# Reshaping an antibody Fv against a ThiS family protein

The target is a ThiS family protein from unclassified Chloroflexota: MNVLVEFAGISRVLTGVRDLPFSLEPGTSYRDLIRQLGTRFPALVGQVITPDGDALIPENKIALNGRRMIQESEMDTFPCEGDRLVLMSILAGG

The starting binder is an antibody Fv: VH: QVQLVESGGGVVQPGGSLRLSCAASGFTFSKATMHWVRQVPGKGLEWVAIIFEDGNLPYYADSVQGRFTISRDNSKKTLFLRMNSLRAEDTAVYYCAKDDEETGTIAYWGQGTLVTVSS VL: DIQMTQSPSTLSASVGDRVTITCRASQGVRNELAWYQQKPGKAPKLLIYKASSLQSGVPSRFSGSGSGTEFTLTITSLQPEDFATYYCQQDYKYVTFGQGTKVEIK

Modelled complex:
Amino acid sequence: MNVLVEFAGISRVLTGVRDLPFSLEPGTSYRDLIRQLGTRFPALVGQVITPDGDALIPENKIALNGRRMIQESEMDTFPCEGDRLVLMSILAGG
Amino acid sequence: QVQLVESGGGVVQPGGSLRLSCAASGFTFSKATMHWVRQVPGKGLEWVAIIFEDGNLPYYADSVQGRFTISRDNSKKTLFLRMNSLRAEDTAVYYCAKDDEETGTIAYWGQGTLVTVSS
Amino acid sequence: DIQMTQSPSTLSASVGDRVTITCRASQGVRNELAWYQQKPGKAPKLLIYKASSLQSGVPSRFSGSGSGTEFTLTITSLQPEDFATYYCQQDYKYVTFGQGTKVEIK
């Protein structure tokens, strides 16, 4: 299945790209995707992704389809075909 | 006891600009996902824009992309919609709306403010 | 962009009738579908979220069903206060409303 990962804020600086299509095996969770992102873009590890490579550092989120943020309790759930995922930092508005 | 009160509607010429405000009370505004939704009088609902708690990464309907800007001031508990390059088809009642955080669904609405774009 | 199509556009019914409104999505939206009621001059009111969950304070005569691309709102015994316009709304990918179904007294 195919998803689009977009990088915003510090993630865009660290990866050097705006977005990247990913072809995922069936049953790939958001946690598995975070691991793949850390492998593909090592500069994210320790800045956006935890040193263990399996979670986001607390100020970083994944936005799903322009609608909702993926909560920590949802990280073992799965994206779907055609999902658009934005890796971003939360900043206070203002 | 969620309350949302829109203001700033009025009559404006095509190509003009307007800023809508929504005063919020009865909930923790800084944690809420907020929307603008509009309705042409006598017609259906059209979603306009969403903004998350951080104010970054807003999303817009295609019909307003590049012309409208959603923003928020969490310290003043106020949501904004800045509308530029207004067109006759932007004439509508504009609703401020709030997600219910537990259900993730738009659950609370203001009473709306009318924007009329006419020459 | 996910388009939502409601049918019928207008429905005439009597008090006590069972009313069924359908909503079809142009793409699968899982269970990310809500139903709203709107009376003239009022803001919409949420009835059903996540396709089938009843919003707090909404009478049990309202029910929702479906998943993916086809959804149904049912009112099992229409009351005088139920004459209104009903909208479905997906929020799987951005937010899109159906065009509305007006339920009129006959």
């Amino acid at each position: 299945m195919n998803v689009l990962v977009e990088f915003a804020g510090i993630s865009r600086v660290l990866t050097g790209v705006r977005d990247l299509p990913f072809s995922l095996e069936p049953g790939t969770s958001y946690r598995d995707l975070i691991r793949q992102l850390g492998t593909r873009f090592p500069a994210l590890v320790g800045q956006v992704i935890t040193p263990d490579g399996d979670a986001l550092i607390p100020e970083n989120k994944i936005a799903l389809n322009g609608r909702r943020m993926i909560q920590e309790s949802e990280m073992d759930t799965f994206p779907c075909e055609g999902d658009r995922l934005v890796l971003m930092s939360i900043l206070a508005g203002g | 006891q969620v309350q949302l009160v829109e203001s700033g509607g009025g009559v404006v010429q095509p190509g003009g600009s307007l800023r809508l405000s929504c005063a919020a009370s009865g909930f923790t505004f800084s944690k809420a996902t907020m929307h603008w939704v509009r309705q042409v009088p006598g017609k259906g609902l059209e979603w306009v824009a969403i903004i998350f708690e951080d104010g970054n990464l807003p999303y817009y309907a295609d019909s307003v992309q590049g012309r409208f800007t959603i923003s928020r001031d969490n310290s003043k508990k106020t949501l904004f919609l800045r509308m530029n390059s207004l067109r006759a088809e932007d004439t509508a009642v504009y609703y401020c709306a709030k997600d219910d955080e537990e259900t993730g669904t738009i659950a609370y609405w203001g009473q709306g403010t009318l924007v009329t774009v006419s020459s | 962009d996910i388009q939502m199509t409601q049918s019928p556009s207008t429905l005439s019914a009597s008090v006590g009738d069972r009313v069924t409104i359908t909503c079809r999505a142009s793409q699968g939206v899982r269970n990310e579908l809500a139903w709203y009621q709107q009376k003239p001059g009022k803001a919409p009111k949420l009835l059903i979220y996540k396709a089938s969950s009843l919003q707090s304070g909404v009478p049990s005569r309202f029910s929702g069903s479906g998943s993916g691309t086809e959804f149904t709102l049912t009112i099992t015994s229409l009351q005088p206060e139920d004459f209104a316009t009903y909208y479905c709304q997906q929020d799987y990918k951005y937010v899109t409303f159906g065009q509305g179904t007006k339920v009129e007294i006959k």

The site spans target strands and neighboring loops. At the start, target R67 forms salt bridges with VH D99 and VL D91, while CDR-H2 lies against the target's nonpolar M69, V86, M88, I90 and L91. The light chain meets loops around target N65 and D83.

Binder residues carry a VH or VL label, and all others belong to the target. Numbering runs sequentially along each chain. All structures and binding effects here are computed rather than measured, so they may be mistaken.

## VH N56Y

Where does VH N56Y belong: stronger binder, weaker binder, or no change? No change is predicted, so the starting design remains the running best.

In CDR-H2, asparagine touches L91, whereas tyrosine lies against K61, M69 and I90. VL R30 gains polar contacts with E81 and D83, but VH D54 leaves I90 and VH L57 leaves V86. The gains and losses may cancel.

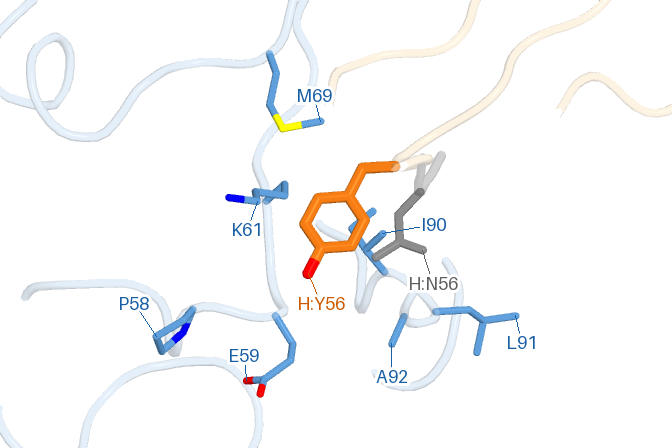
VH N56Y near K61, M69, I90 and L91, with the old binder overlaid on the new pose, the old side chain gray, the new one orange and target residues blue. Throughout, dashed lines are the polar contacts of just the one model drawn; the description keeps to bonds found in a majority of the models.

## VH D99N/I106L

Does VH D99N/I106L weaken or strengthen the binder's grip? It greatly weakens the predicted grip, and both mutations are dropped.

In CDR-H3, VH D99 pairs with R67, which VH I106 only grazes. The variant cannot be placed reliably on the target. Losing the negative charge is a plausible cause, but this round cannot separate the mutations.

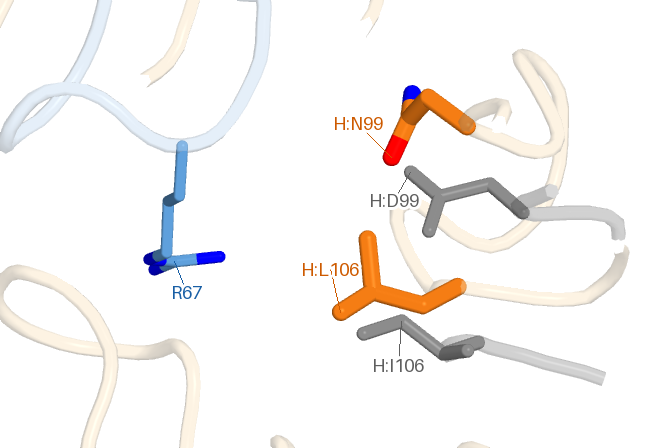
VH D99N/I106L beside target R67.

## VH I106P

Does VH I106P compromise binding? Yes, predicted binding suffers, and isoleucine stays.

Its marginal contact with R67 explains little, and the variant's pose is uncertain. Proline restricts the backbone and might distort the loop that presents VH D99 and VH G104 to that arginine.

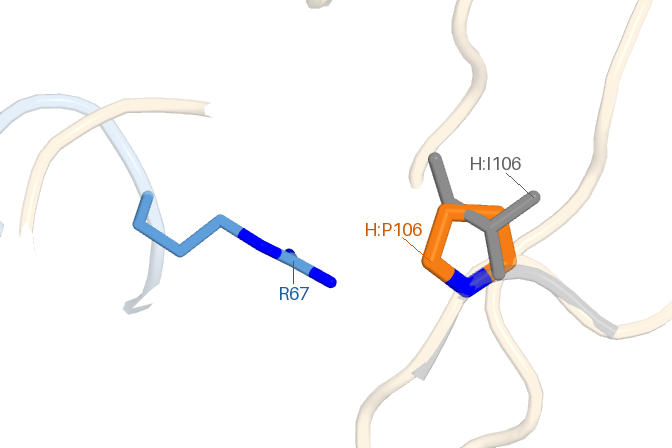
VH I106P near target R67, with the variant overlaid on the earlier pose.

## VH D99N

Is VH D99N alone a stronger binder, a weaker one, or no different? It is predicted to be far weaker and is set aside.

Asparagine keeps roughly the shape of aspartate but cannot form its salt bridge with R67, and no dependable pose emerges. With the mutation isolated, charge looks like the property that matters.

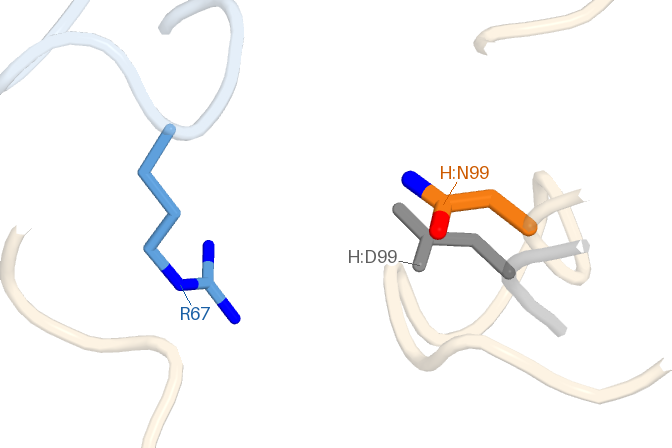
VH D99N beside target R67.

## VL D91E

Would you expect VL D91E to loosen or tighten the grip? It tightens the modelled grip and enters the running best.

Both acids at this CDR-L3 position rest against R67 and form a salt bridge with it, so the contacts do not explain the gain. Glutamate's extra methylene may let the charges meet with less strain.

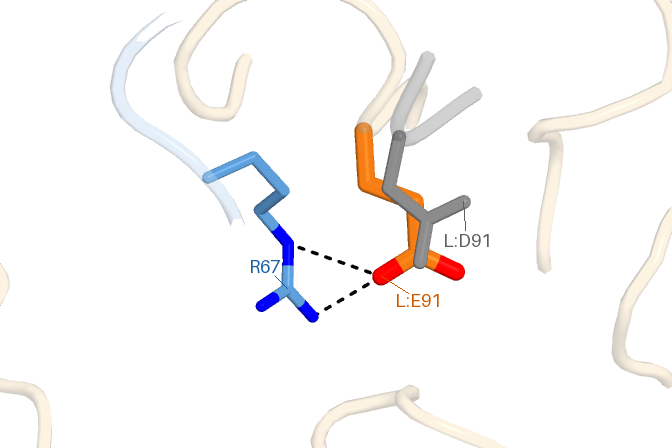
VL D91E beside target R67.

## VL E91L

Is binding compromised by VL E91L? Yes, severely in the prediction, so glutamate is kept.

Leucine offers nonpolar bulk but no charge to pair with R67, and the variant has no trustworthy pose. The arginine appears to need an acid from each chain.

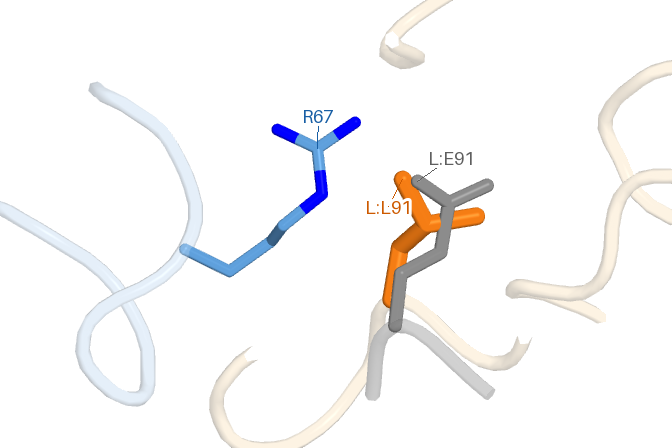
VL E91L beside target R67.

## VH L57V

Which bin fits VH L57V: stronger, weaker, or unchanged? Predicted binding is essentially unchanged, and leucine stays.

In the running best, this CDR-H2 leucine touches A8, V86 and M88 on the target's strands. The shorter valine reaches only M88, suggesting that leucine's other contacts contribute little.

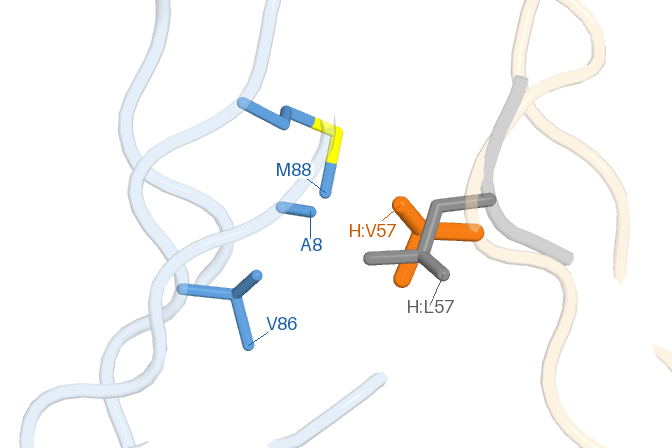
VH L57V with target A8, V86 and M88.

## VH H35E/E53Y

Does VH H35E/E53Y strengthen or weaken the hold on the target? It sharply weakens the computed hold, and neither mutation is kept.

Beforehand, VH H35 in CDR-H1 just brushes R67, and VH E53 in CDR-H2 rests on I90. Another acid near the arginine and a ring near the isoleucine sound compatible, yet the variant cannot be positioned with confidence. Either mutation, or both, could be responsible.

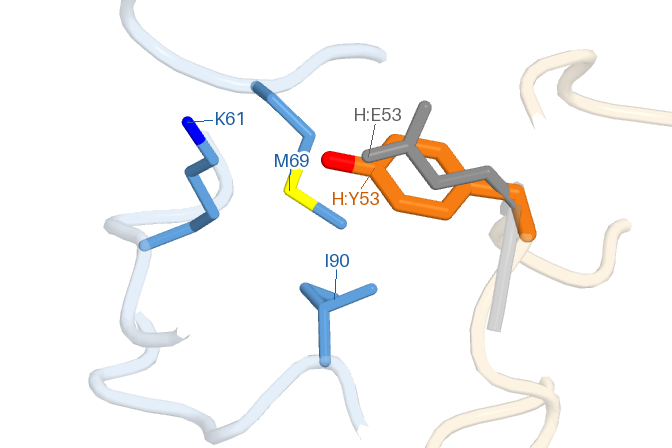
VH E53Y with target K61, M69 and I90.

## VH G104Y

Does VH G104Y harm binding? Yes, modelled binding is weaker, so glycine remains.

The backbone hydrogen bond from this CDR-H3 position to R67 survives, and tyrosine adds contact with R68, but the pose shifts. Making room for the ring may cost more than the new contact returns.

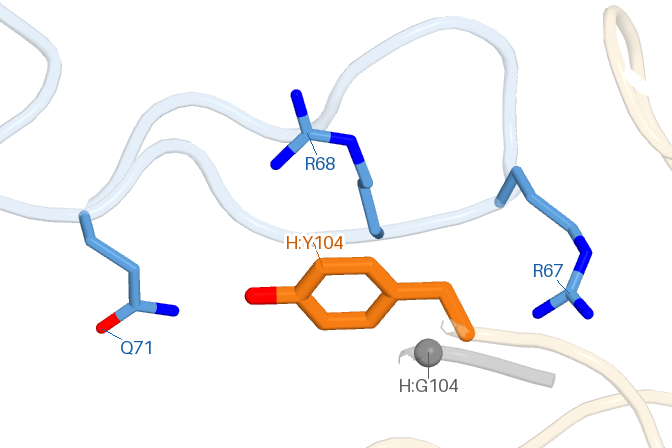
VH G104Y with target R67, R68 and Q71.

## VH D54I

How would you sort VH D54I: stronger binder, weaker binder, or no change? It is a stronger binder by prediction and becomes the running best.

The CDR-H2 aspartate touches I90 and L91 and hydrogen-bonds to the L91 backbone. Isoleucine gives up that bond, keeps both neighbors and reaches A92. This greasy stretch probably suits a hydrocarbon better than a charge, which is costly to remove from water.

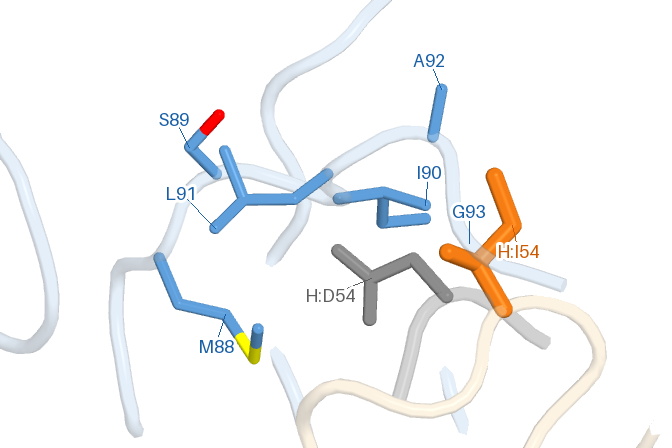
VH D54I with target I90, L91 and A92.

## VL Y92R

Will VL Y92R weaken or strengthen the grip? Neither: the predicted grip is about the same, and tyrosine stays.

In CDR-L3, tyrosine hydrogen-bonds to D83. Arginine forms a salt bridge there, bonds to the E81 backbone and uses its own backbone to bond with N65. These interactions may only repay the cost of ordering and partly dehydrating a flexible, charged side chain.

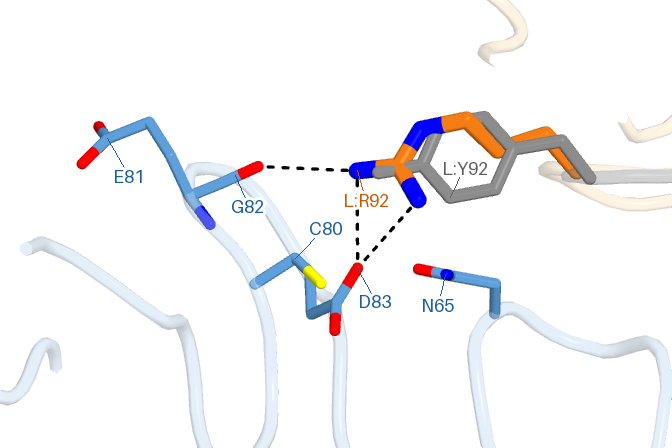
VL Y92R with target N65, E81 and D83.

## VH N56Y on the updated binder

Does VH N56Y compromise binding now that VL D91E and VH D54I are present? It doesn't; it strengthens predicted binding and is carried forward.

Here asparagine touches I90 and hydrogen-bonds to the S89 backbone. Tyrosine keeps that bond and trades I90 for A8, G9, M88, S89 and L91. In the first round, the same mutation faces K61 and M69 and brings no gain, so the intervening changes may help the ring find a better seat.

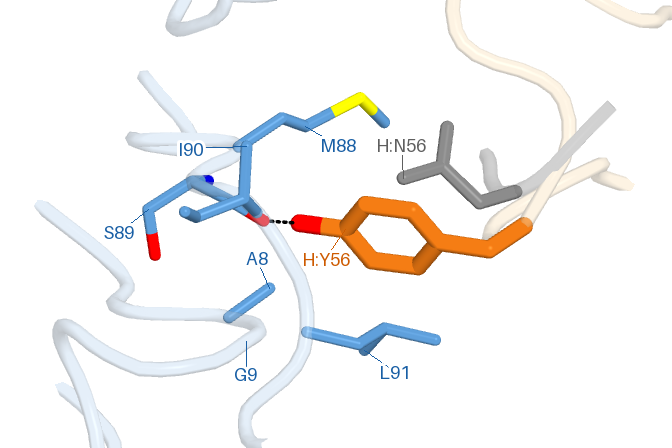
VH N56Y with target A8, G9, M88, S89 and L91.

## VH H35W

Does VH H35W count as stronger, weaker, or no change? Its computed binding is far weaker, and histidine is retained.

Histidine makes only glancing contact with R67, and the variant yields no reliable pose to inspect. The larger tryptophan might crowd the binder residues around that arginine.

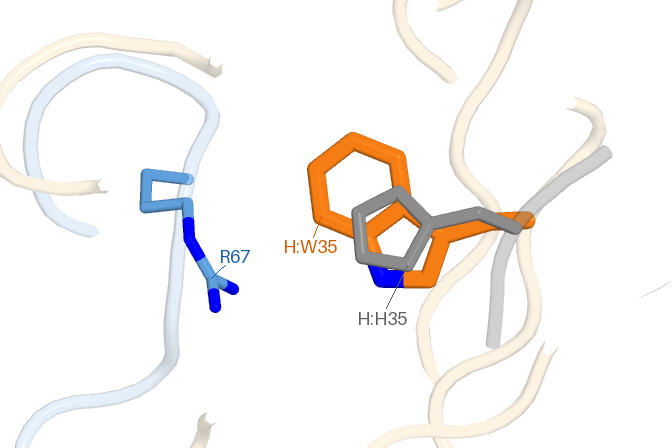
VH H35W beside target R67.

## VH L57Y/VL Y94K

Is the grip looser or tighter with VH L57Y/VL Y94K? It is predicted to be tighter, and both mutations join the running best.

VH L57 touches only M88 at this stage. Tyrosine covers E6, A8, V86 and M88 and hydrogen-bonds to E6, matching a ring with a polar tip to a mixed surface. Neighboring VH Y56 gains a bond to the A8 backbone.

In CDR-L3, lysine preserves the backbone-to-backbone bond with N65 but loses tyrosine's contact with G66. The new contacts lie on VH, but neither mutation is tested alone, so the credit belongs to the pair.

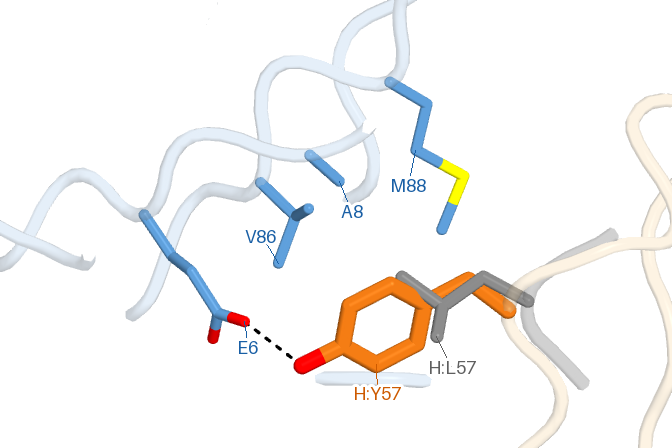
VH L57Y with target E6, A8, V86 and M88.

## VH Y56L

Does VH Y56L impair binding? Yes, binding is expected to weaken, so tyrosine stays.

Leucine still touches A8 and M88 but loses contact with S89 and L91, along with the hydrogen bonds to the A8 and S89 backbones. Elsewhere, VL Y92 gains a bond to D83 and VL R30 loses one to E81. Nonpolar bulk alone seems unable to replace tyrosine's reach and hydrogen bonding.

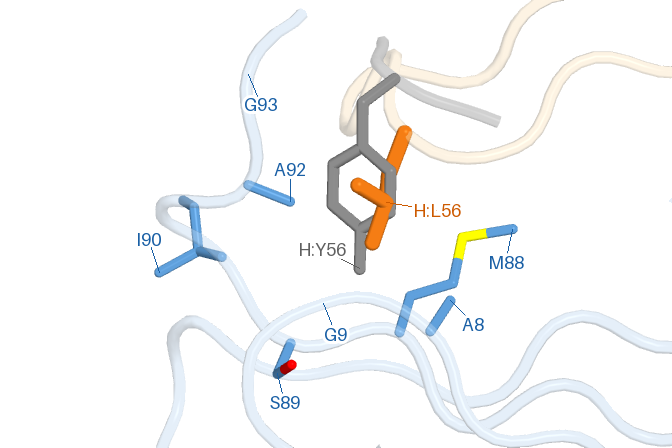
VH Y56L with target A8, M88 and S89.

## VH D99L

Which describes VH D99L: stronger binder, weaker binder, or no change? A much weaker binder is predicted, and aspartate is kept.

Leucine rests against R68 instead of pairing with R67. VL E91 also exchanges its salt bridge to R67 for a backbone hydrogen bond, and VH Y56 loses its bond to A8. R67 now pairs with VL E32 but sits near the like charge of VL K50, apparently a poor substitute for its former surroundings.

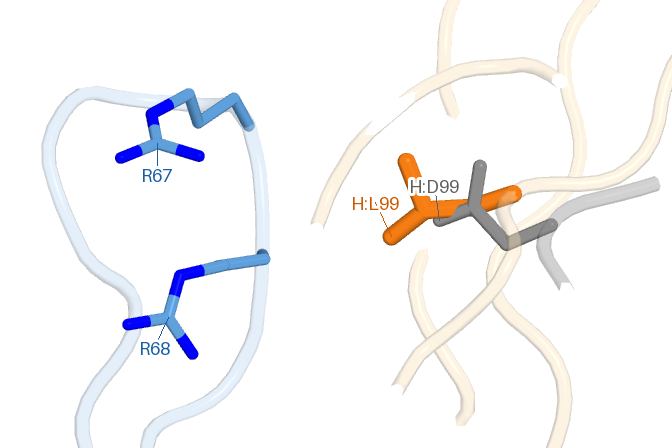
VH D99L with target R67 and R68.

## The resulting design

The overall best carries VH D54I/N56Y/L57Y and VL D91E/Y94K. Its interface is modelled with confidence, and it is predicted to bind far better than the start.

Its sequence is: VH: QVQLVESGGGVVQPGGSLRLSCAASGFTFSKATMHWVRQVPGKGLEWVAIIFEIGYYPYYADSVQGRFTISRDNSKKTLFLRMNSLRAEDTAVYYCAKDDEETGTIAYWGQGTLVTVSS VL: DIQMTQSPSTLSASVGDRVTITCRASQGVRNELAWYQQKPGKAPKLLIYKASSLQSGVPSRFSGSGSGTEFTLTITSLQPEDFATYYCQQEYKKVTFGQGTKVEIK

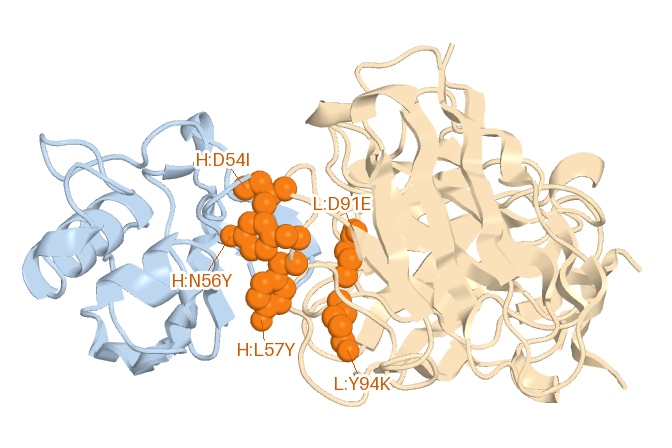
The final complex, with the target pale blue, the binder pale orange and side chains that differ from the start as orange spheres.

## What this target wants from a binder

Above all, the predictions favor acids on both chains for target R67: aspartate at VH 99 and glutamate, in preference to aspartate, at VL 91. VH I50 and VH F52 lie against that arginine, and the backbone of VH G104 hydrogen-bonds to it.

Around M88, they favor a nonpolar side chain at VH 54, where isoleucine finally settles against K61, M69 and M88. Tyrosine at VH 56 adds packing and bonds to the target backbone, though its benefit depends on the rest of the binder. Tyrosine at VH 57 reaches E6 and is favored together with lysine at VL 94. VL R30, VL K93 and VL K94 hold the loops around N65 and D83, where an added salt bridge from VL 92 brings no clear gain.

The predictions argue against neutralizing either acid, replacing VH Y56 with leucine, placing large rings at VH 35 or VH 104, or putting proline at VH 106. They favor preserving the fit around R67 while extending CDR-H2 contact across the neighboring surface.